A mostly helical surface that mixes aromatic and aliphatic side chains with glutamates, lysines and an arginine posed an awkward chemical problem. A binder had to cover nonpolar patches without stranding the neighboring charges away from water or a partner. This surface belonged to a DNA mimic protein DMP19 C-terminal domain-containing protein from Sphingomonas, and the starting design was an 82-residue minibinder. All structures and effects described here came from computational prediction, and none was confirmed by experiment.

Target sequence: MIGSIQVAKADMVAQEPWQLCLQVGYAIERLKERGCEAELSLDALHFANLWEYLGEITNGGHAQYHENEEDCTRHLEGMSELLLRIGLPGHADLLNKFGRVVVENEDHILDLWASGDHMAAKELFYNLDDHFAELERREGKLQDHLRNWLAQQPWIVTEEDQR

Starting binder: MATIKEVLEAILEQFKKNPDKIKDVVSEEDLEKLLKFVDENDISDDLGFDPEYLSDELDNMSKEQYAFLIFKIYRIIRRHLR

This is the structural model for those sequences.
Amino acid sequence: MIGSIQVAKADMVAQEPWQLCLQVGYAIERLKERGCEAELSLDALHFANLWEYLGEITNGGHAQYHENEEDCTRHLEGMSELLLRIGLPGHADLLNKFGRVVVENEDHILDLWASGDHMAAKELFYNLDDHFAELERREGKLQDHLRNWLAQQPWIVTEEDQR
Amino acid sequence: MATIKEVLEAILEQFKKNPDKIKDVVSEEDLEKLLKFVDENDISDDLGFDPEYLSDELDNMSKEQYAFLIFKIYRIIRRHLR
């Protein structure tokens, strides 16, 4: 069925929350590579962007997300809308704050990089990383929330497969 | 900084030595396909690894960290498709 993401039963019941998220992320990227992006729901597209965001935050924080994702602010509205539908307004607010930091400091960040002061540019984002960590301490890991939400989506279809 | 090719080669080496961390994230066959594609298309993007410490960093990574790294590699490769 076009527009559905098929996952193995083993991934649906896996103990690690990232297992389902990763396989769904792969499937979305494979459909985009095949030119089938228009067949994906908006929720699937926003999820793929959130999964990338989470990976960058986990590995290098908001500074890394800004450095690695060209025009990252383009995706923030859709990601925030999805986070609100999932029931994570704290994360939606954090993304809005990230967007404001990027927009308000664009020239300053460019000047700092041009002068070789890359650490000062990264420091502009550290408070966002602290905020992210506090959200996860208080509300649980973002990946757990995303995994649980994915498991309930009508566009996720379980295959009869053994893993 | 280590290139995507160098990182993929190191991941394959880790897979052959100690597959338990990586096999749930990606198959050896898929890693070989990714590396072949990167090599044939001269994809030279850098990842945030120091080549001197790459092997040690990969050895200390969790399954979760591998999951994010492989997904990032997959998205970089996608940018070169089309």

Each mutant was built on the best design so far, called the parent, and compared with it. Mutations always refer to the binder, and residues of the target are labeled as such.

## Mutant 1: L47M

The L47M variant was predicted to engage the target about as strongly as the parent did. The mutation replaced a branched hydrophobic side chain in a binder loop with a more flexible one. Neither design could be placed reliably on the target, so there were no contacts to compare, and the starting design remained the parent.

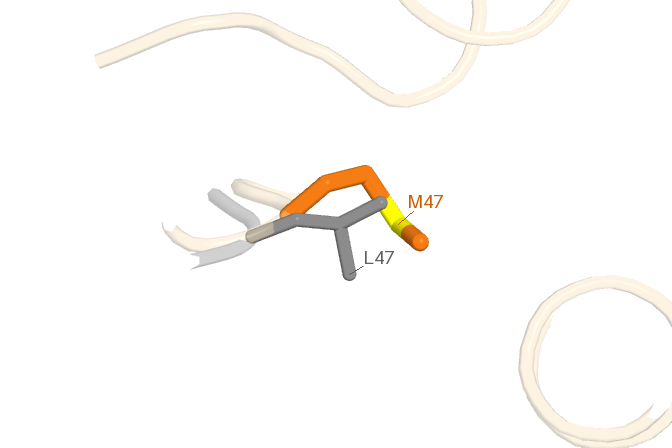
L47M, with no target residue near enough to draw; close-ups show old side chains in gray, new ones in orange and target residues in blue. In every panel, a dashed line is a polar contact in that particular model; some don't hold up in repeat predictions, and the text doesn't count them.

## Mutant 2: E64K+A67P

Relative to the parent, E64K+A67P was predicted to bind worse. Both positions lay in binder helix 4, and again neither complex was dependable. The charge reversal or proline's tendency to break helices could have been responsible. Neither mutation was kept.

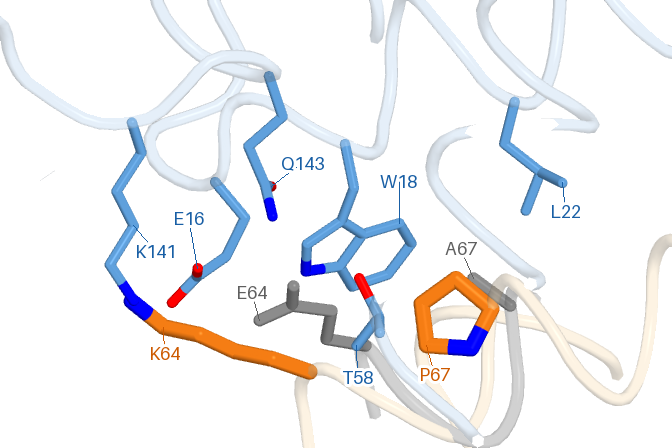
E64K+A67P, with target W18, L22, T58, K141 and Q143.

## Mutant 3: F68H

After F68H, the predicted affinity was higher. A credible complex appeared for the first time, with binder H68, in helix 4, resting against target W51, L54, G55 and T58. Glycine leaves room for a ring to approach a helix closely, and a smaller, more polar ring may have suited a patch bordered by threonine. F68H became the parent.

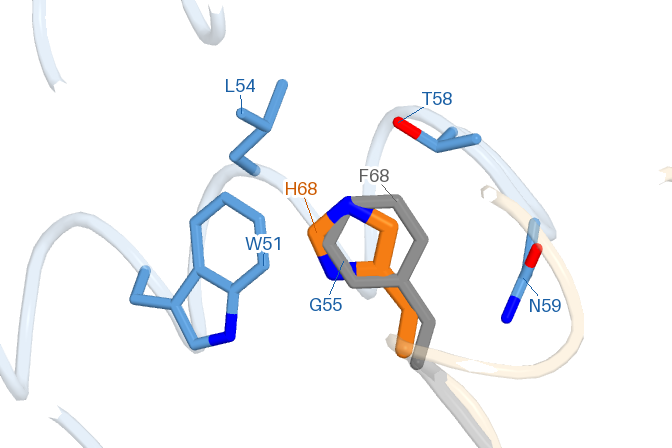
F68H, with target W51, L54, G55, T58 and N59.

## Mutant 4: E64D+F71H

The model suggested that E64D+F71H greatly loosened binding. In the parent, binder E64 lay against target W18 and Q143, hydrogen-bonded to the latter and formed a salt bridge with target K141. Binder F71 sat among target L22, G25, Y26, E29, W51 and E52. The mutant had no reliable docking. Shortening the acid or putting a polar ring into that broad contact could each have hurt, and both mutations were dropped.

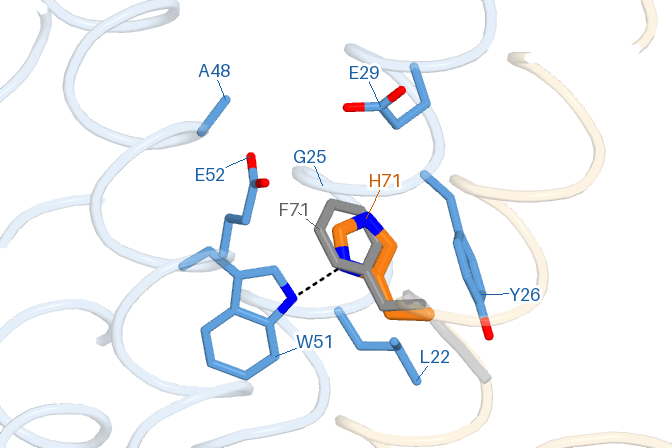
F71H, with target L22, G25, Y26, E29, W51 and E52.

## Mutant 5: E64K+L81V

The E64K+L81V variant was predicted to engage the target far less strongly than the parent did, and its placement became uncertain. E64K put a positive charge where the binder had paired with target K141, while L81V shortened a side chain that met target E33 at the end of helix 4. Repulsion seemed the likelier cause, though it was not tested alone. The parent stayed.

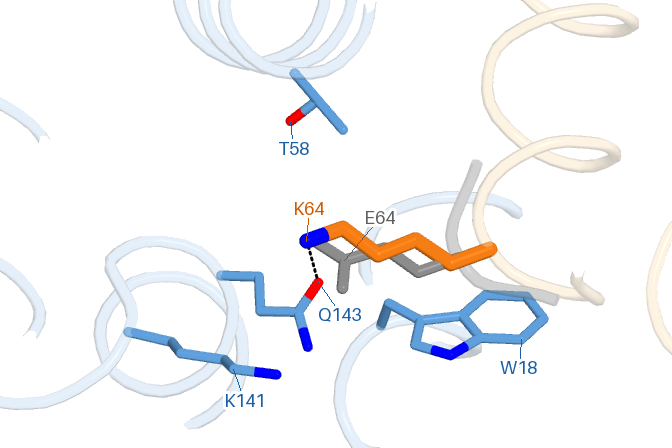
E64K, with target W18, T58, K141 and Q143.

## Mutant 6: Y74F+R75K

Relative to the parent, Y74F+R75K was expected to bind better. Binder F74 kept the tyrosine's contacts with target Y26 and E29, so the hydroxyl appeared dispensable. Binder K75 preserved the arginine's salt bridges to target E29 and E52. It lost a hydrogen bond to target N49, but also the close approach to the like-charged target K32. Relief of that repulsion may have helped, although the mutations were not separated. Both were carried forward.

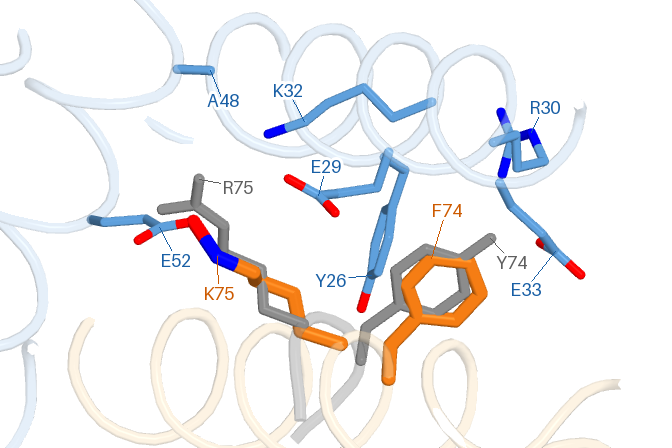
Y74F+R75K, with target Y26, E29, R30, K32, E33 and E52.

## Mutant 7: Q65S+F71L+K75R+R78H

After Q65S+F71L+K75R+R78H, the predicted affinity was much lower, and no trustworthy complex remained. The mutations ran along helix 4. They shortened binder Q65, which had touched target N59, removed the aromatic ring of binder F71, restored the arginine at 75 and replaced binder R78, a salt-bridge partner of target E29. Losing the broadly contacting ring was a plausible cause, but blame could not be assigned, and none was kept.

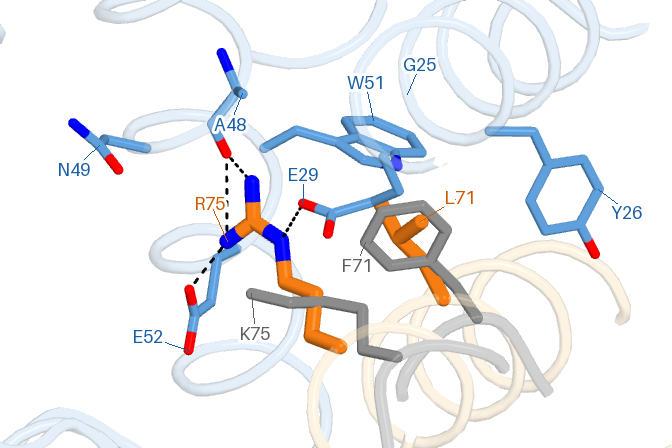
F71L and K75R, with target G25, Y26, E29, N49, W51 and E52.

## Mutant 8: F71H+F74D

The modeled complex suggested that F71H+F74D loosened binding sharply. Binder H71 still reached target L22 and Y26 but no longer met target G25, E29 or W51. Binder D74 touched only target Y26 and placed an acid where a ring had covered target E29. Binder R78 also moved its salt bridge from target E29 to E33, coming close to target R30. Polar side chains apparently could not replace the two phenyl rings, and the parent was retained.

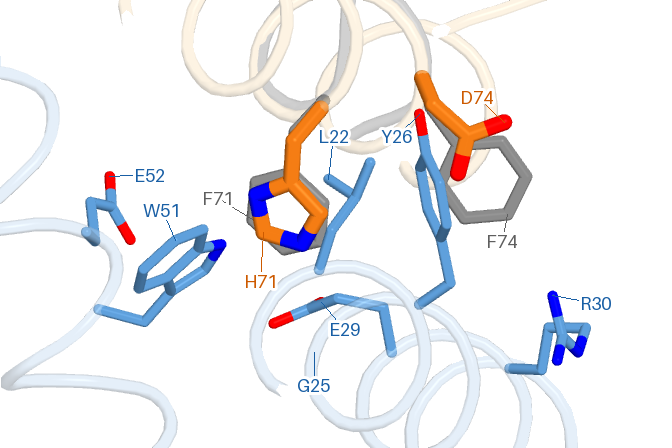
F71H+F74D, with target L22, G25, Y26, E29, R30 and W51.

## Mutant 9: D56E+H68F

The D56E+H68F variant was predicted to engage the target less strongly than the parent did. Binder position 56, in helix 3, made no stable contact with either acid. Binder F68 met the same target residues as the histidine, and binder E64 even gained a hydrogen bond to target Q143. The contacts did not explain the loss, but it agreed with the preference for histidine in mutant 3. Both mutations were discarded.

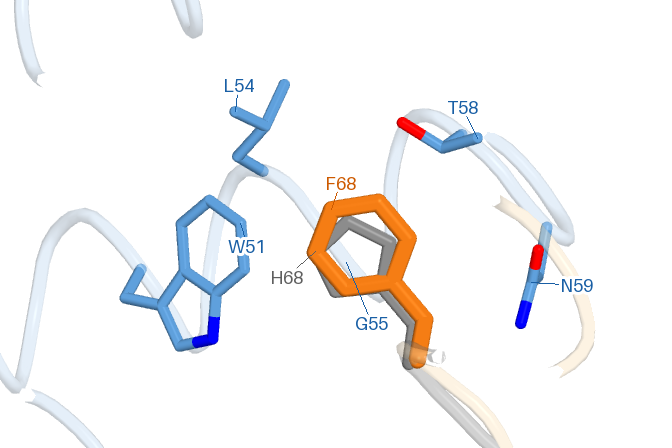
H68F, with target W51, L54, G55, T58 and N59.

## Mutant 10: K63L+E64D+A67L+L81I

Relative to the parent, K63L+E64D+A67L+L81I was predicted to bind about the same. Binder L63 made fuller contact with target W18 than the lysine had, and L67 reached target W51 as well as W18. Binder D64 gave up the glutamate's packing but kept the salt bridge to target K141 and hydrogen-bonded to target Q143. Binder I81 still met target E33, while binder R78 switched its salt bridge from target E29 to E33.

Gains and losses may have canceled, and the parent stayed. Aspartate was tolerated at 64 here, which pointed toward F71H as the main problem in mutant 4.

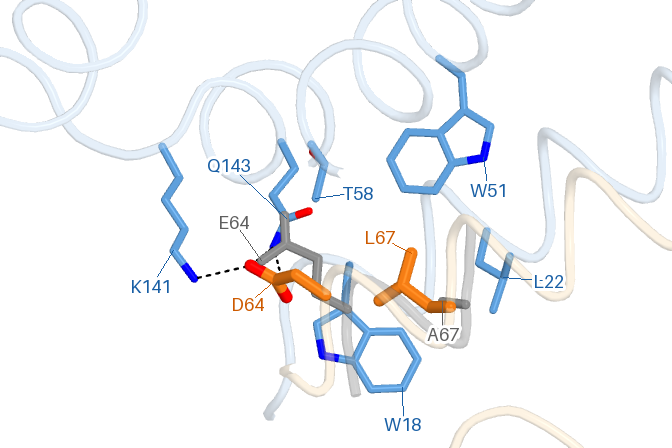
E64D and A67L, with target W18, L22, W51, T58, K141 and Q143.

## Mutant 11: E64H+K72Y

After E64H+K72Y, the computed affinity was far lower, and the binder could no longer be positioned with confidence. Each mutation removed one side of a salt bridge: binder E64 had paired with target K141, and binder K72 with target E56. Largely uncharged rings presumably could not stand in for these partners. Neither was kept.

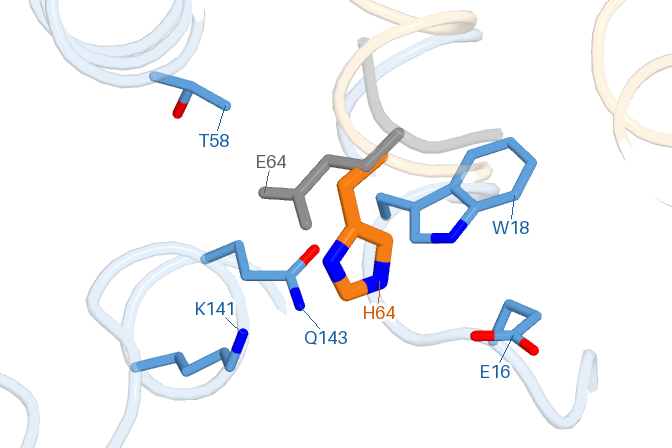
E64H, with target E16, W18, T58, K141 and Q143.

## Mutant 12: K16R+R78M

The modeled complex suggested that K16R+R78M tightened binding greatly. Binder position 16, in helix 1, stayed out of steady contact with the target. Binder M78 lay against target E33 as the arginine had, but gave up the contact and salt bridge with target E29. Elsewhere, binder Q65 gained a backbone hydrogen bond with target N59.

A flexible, neutral side chain may have fitted better near target R30 and K32, especially as binder K75 already paired with target E29. Its location made R78M the likelier contributor, but it was not isolated. Both mutations entered the parent.

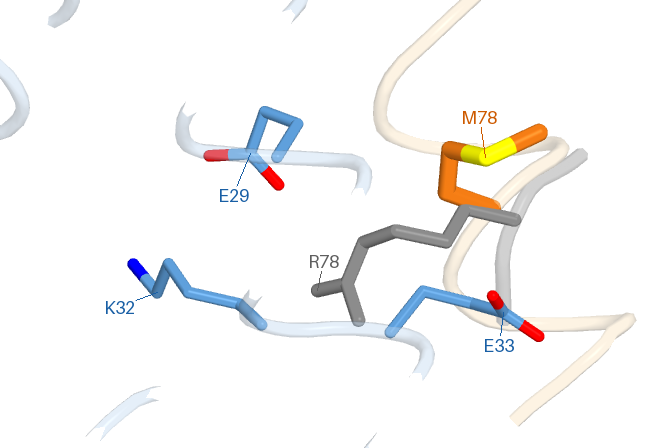
R78M, with target E29, K32 and E33.

## Mutant 13: F49I+E57K+H68N+F71Y

The F49I+E57K+H68N+F71Y variant was predicted to engage the target less strongly than the parent did. Binder I49, in a loop, made no lasting contact, while K57 gained a hydrogen bond to the backbone of target N59. Binder Y71 kept the phenylalanine's contacts, but binder N68 retained only target G55, losing target W51, L54 and T58.

The salt bridge between binder E64 and target K141 also disappeared, as did the contact between binder V25 and target W18. New polar contacts, including one from binder K72 to target E52, apparently did not compensate. The parent was unchanged.

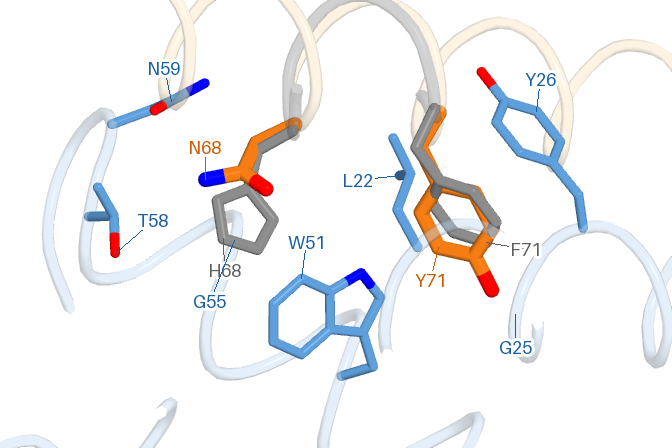
H68N and F71Y, with target L22, G25, Y26, W51, G55, T58 and N59.

## Mutant 14: D24G+V25I+H68N+F71Y

Relative to the parent, D24G+V25I+H68N+F71Y was expected to bind worse. In the loop, binder D24 had grazed target W18 and Q19, and V25 had rested on target W18, but neither replacement held a contact. Binder N68 hydrogen-bonded to target N59 yet again packed only against target G55, while binder Y71 kept its contacts and added target E52.

The salt bridge to target K141 was lost once more. The repeated pattern implicated the shared H68N+F71Y pair, perhaps through the missing ring at 68. None of the mutations was kept.

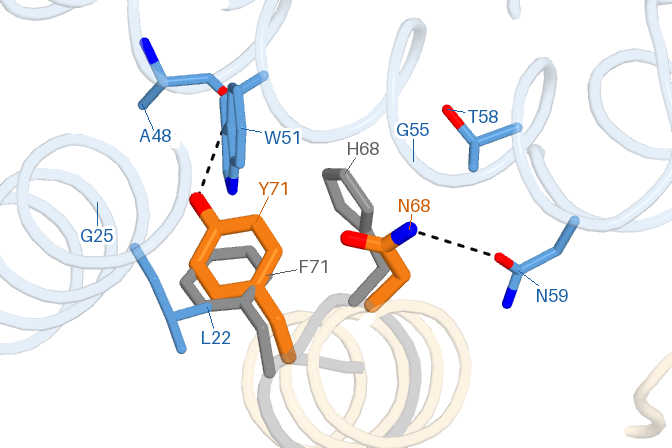
H68N and F71Y, with target L22, G25, W51, G55, T58 and N59.

## Mutant 15: V25L+L47M+F49E+L81K

After V25L+L47M+F49E+L81K, the predicted affinity was higher. Binder L25 maintained the contact with target W18. The loop residues M47 and E49 now brushed target N68 and Q64, respectively, and binder K72 settled against target E56. Binder K81 lay on target E33 as the leucine had, bringing a complementary charge, though no salt bridge formed. Small gains around the rim may have added up, with no single mutation clearly responsible. All four were carried forward.

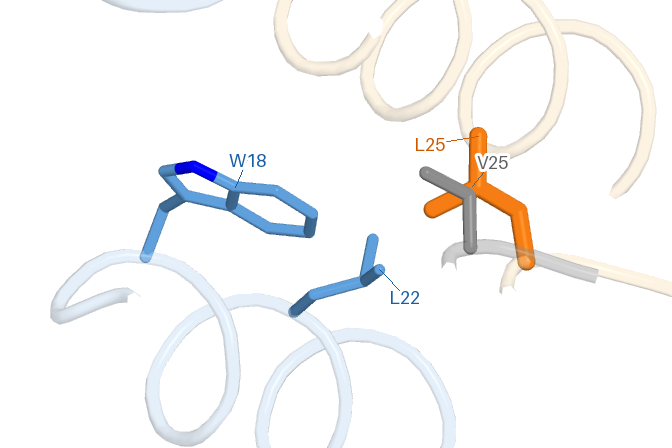
V25L, with target W18 and L22.

## Mutant 16: E49R+I70V+F74L+R82V

The modeled complex suggested that E49R+I70V+F74L+R82V loosened binding considerably. Binder R49 and V70 made only glancing contacts, like the residues they replaced. Binder L74 kept target Y26 but lost target E29 and R30, and the terminal V82 lost the arginine's contacts with target K32 and E33. Binder K81 also left target E33, and K72 no longer packed against target E56. Despite a salt bridge gained between binder K75 and target E29, the shorter side chains seemed to leave this end of the site poorly covered. The parent stayed.

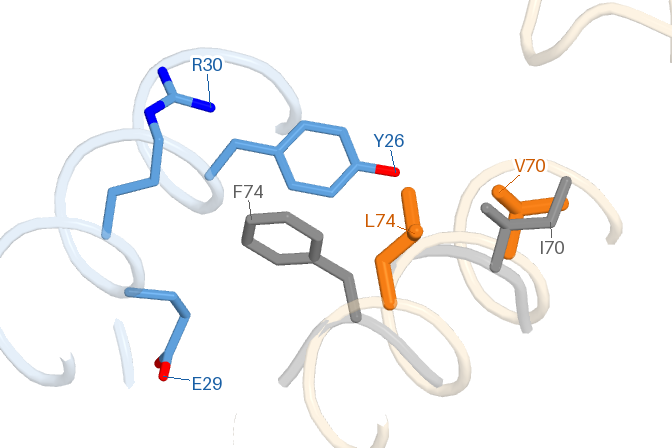
I70V and F74L, with target Y26, E29 and R30.

## Mutant 17: K72L

The K72L variant was predicted to engage the target far less strongly than the parent did. Binder K72 had lain against target E56 and N68 and formed a salt bridge with that glutamate. The leucine met target E52, G55 and E56, but offered the acids no countercharge. Binder Q65 also lost its packing and hydrogen bond with target N59, and new polar contacts to target Q143 and E69 did not make up the difference.

This single mutation showed that the model strongly preferred lysine to leucine here, probably for its charge, consistent with mutant 11. It was not kept.

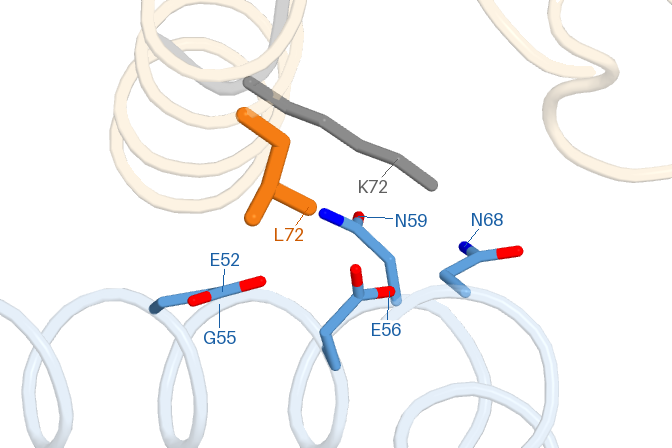
K72L, with target E52, G55, E56, N59 and N68.

## The resulting design

The best design was mutant 15, carrying K16R+V25L+L47M+F49E+F68H+Y74F+R75K+R78M+L81K. It was predicted to bind far better than the starting design, with a confidently modeled interface.

Final binder: MATIKEVLEAILEQFRKNPDKIKDLVSEEDLEKLLKFVDENDISDDMGEDPEYLSDELDNMSKEQYAHLIFKIFKIIMRHKR

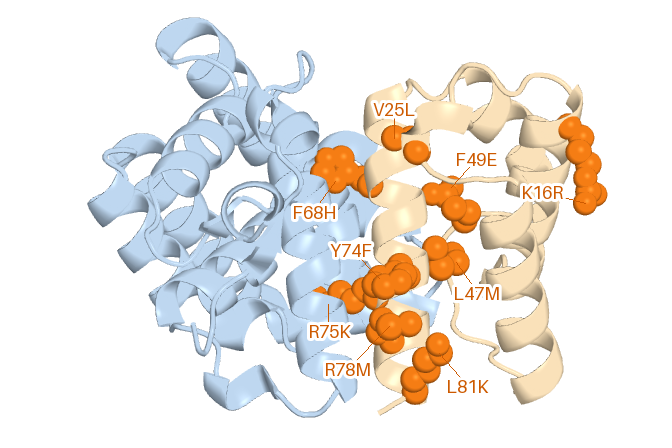
The whole final complex, with the target in pale blue, the binder in pale orange and side chains that differ from the start as orange spheres.

## What the predictions favored

Binder helix 4 carried most of the interface, with rings at its center. The predictions favored histidine at binder 68 against target W51, L54, G55 and T58, phenylalanine at 71 among target L22, G25, Y26, E29 and W51, and phenylalanine at 74 across target Y26, E29 and R30. Binder L25, K63 and A67 covered target W18, and binder Q65 met target N59.

Around these, the model favored matched charges: an acid at binder 64 for target K141, lysine at 72 for target E56, and lysine at 75 for target E52 and E29. Near target K32 and E33, it favored neutral methionine at binder 78 and long basic side chains at 81 and 82.

The changes to avoid were losing the acid at binder 64 or the lysine at 72, replacing H68 with phenylalanine or asparagine, and putting smaller or more polar side chains at 71 and 74. Only the preferences at 68 and 72 were backed by single mutations, and the others were inferred from combinations.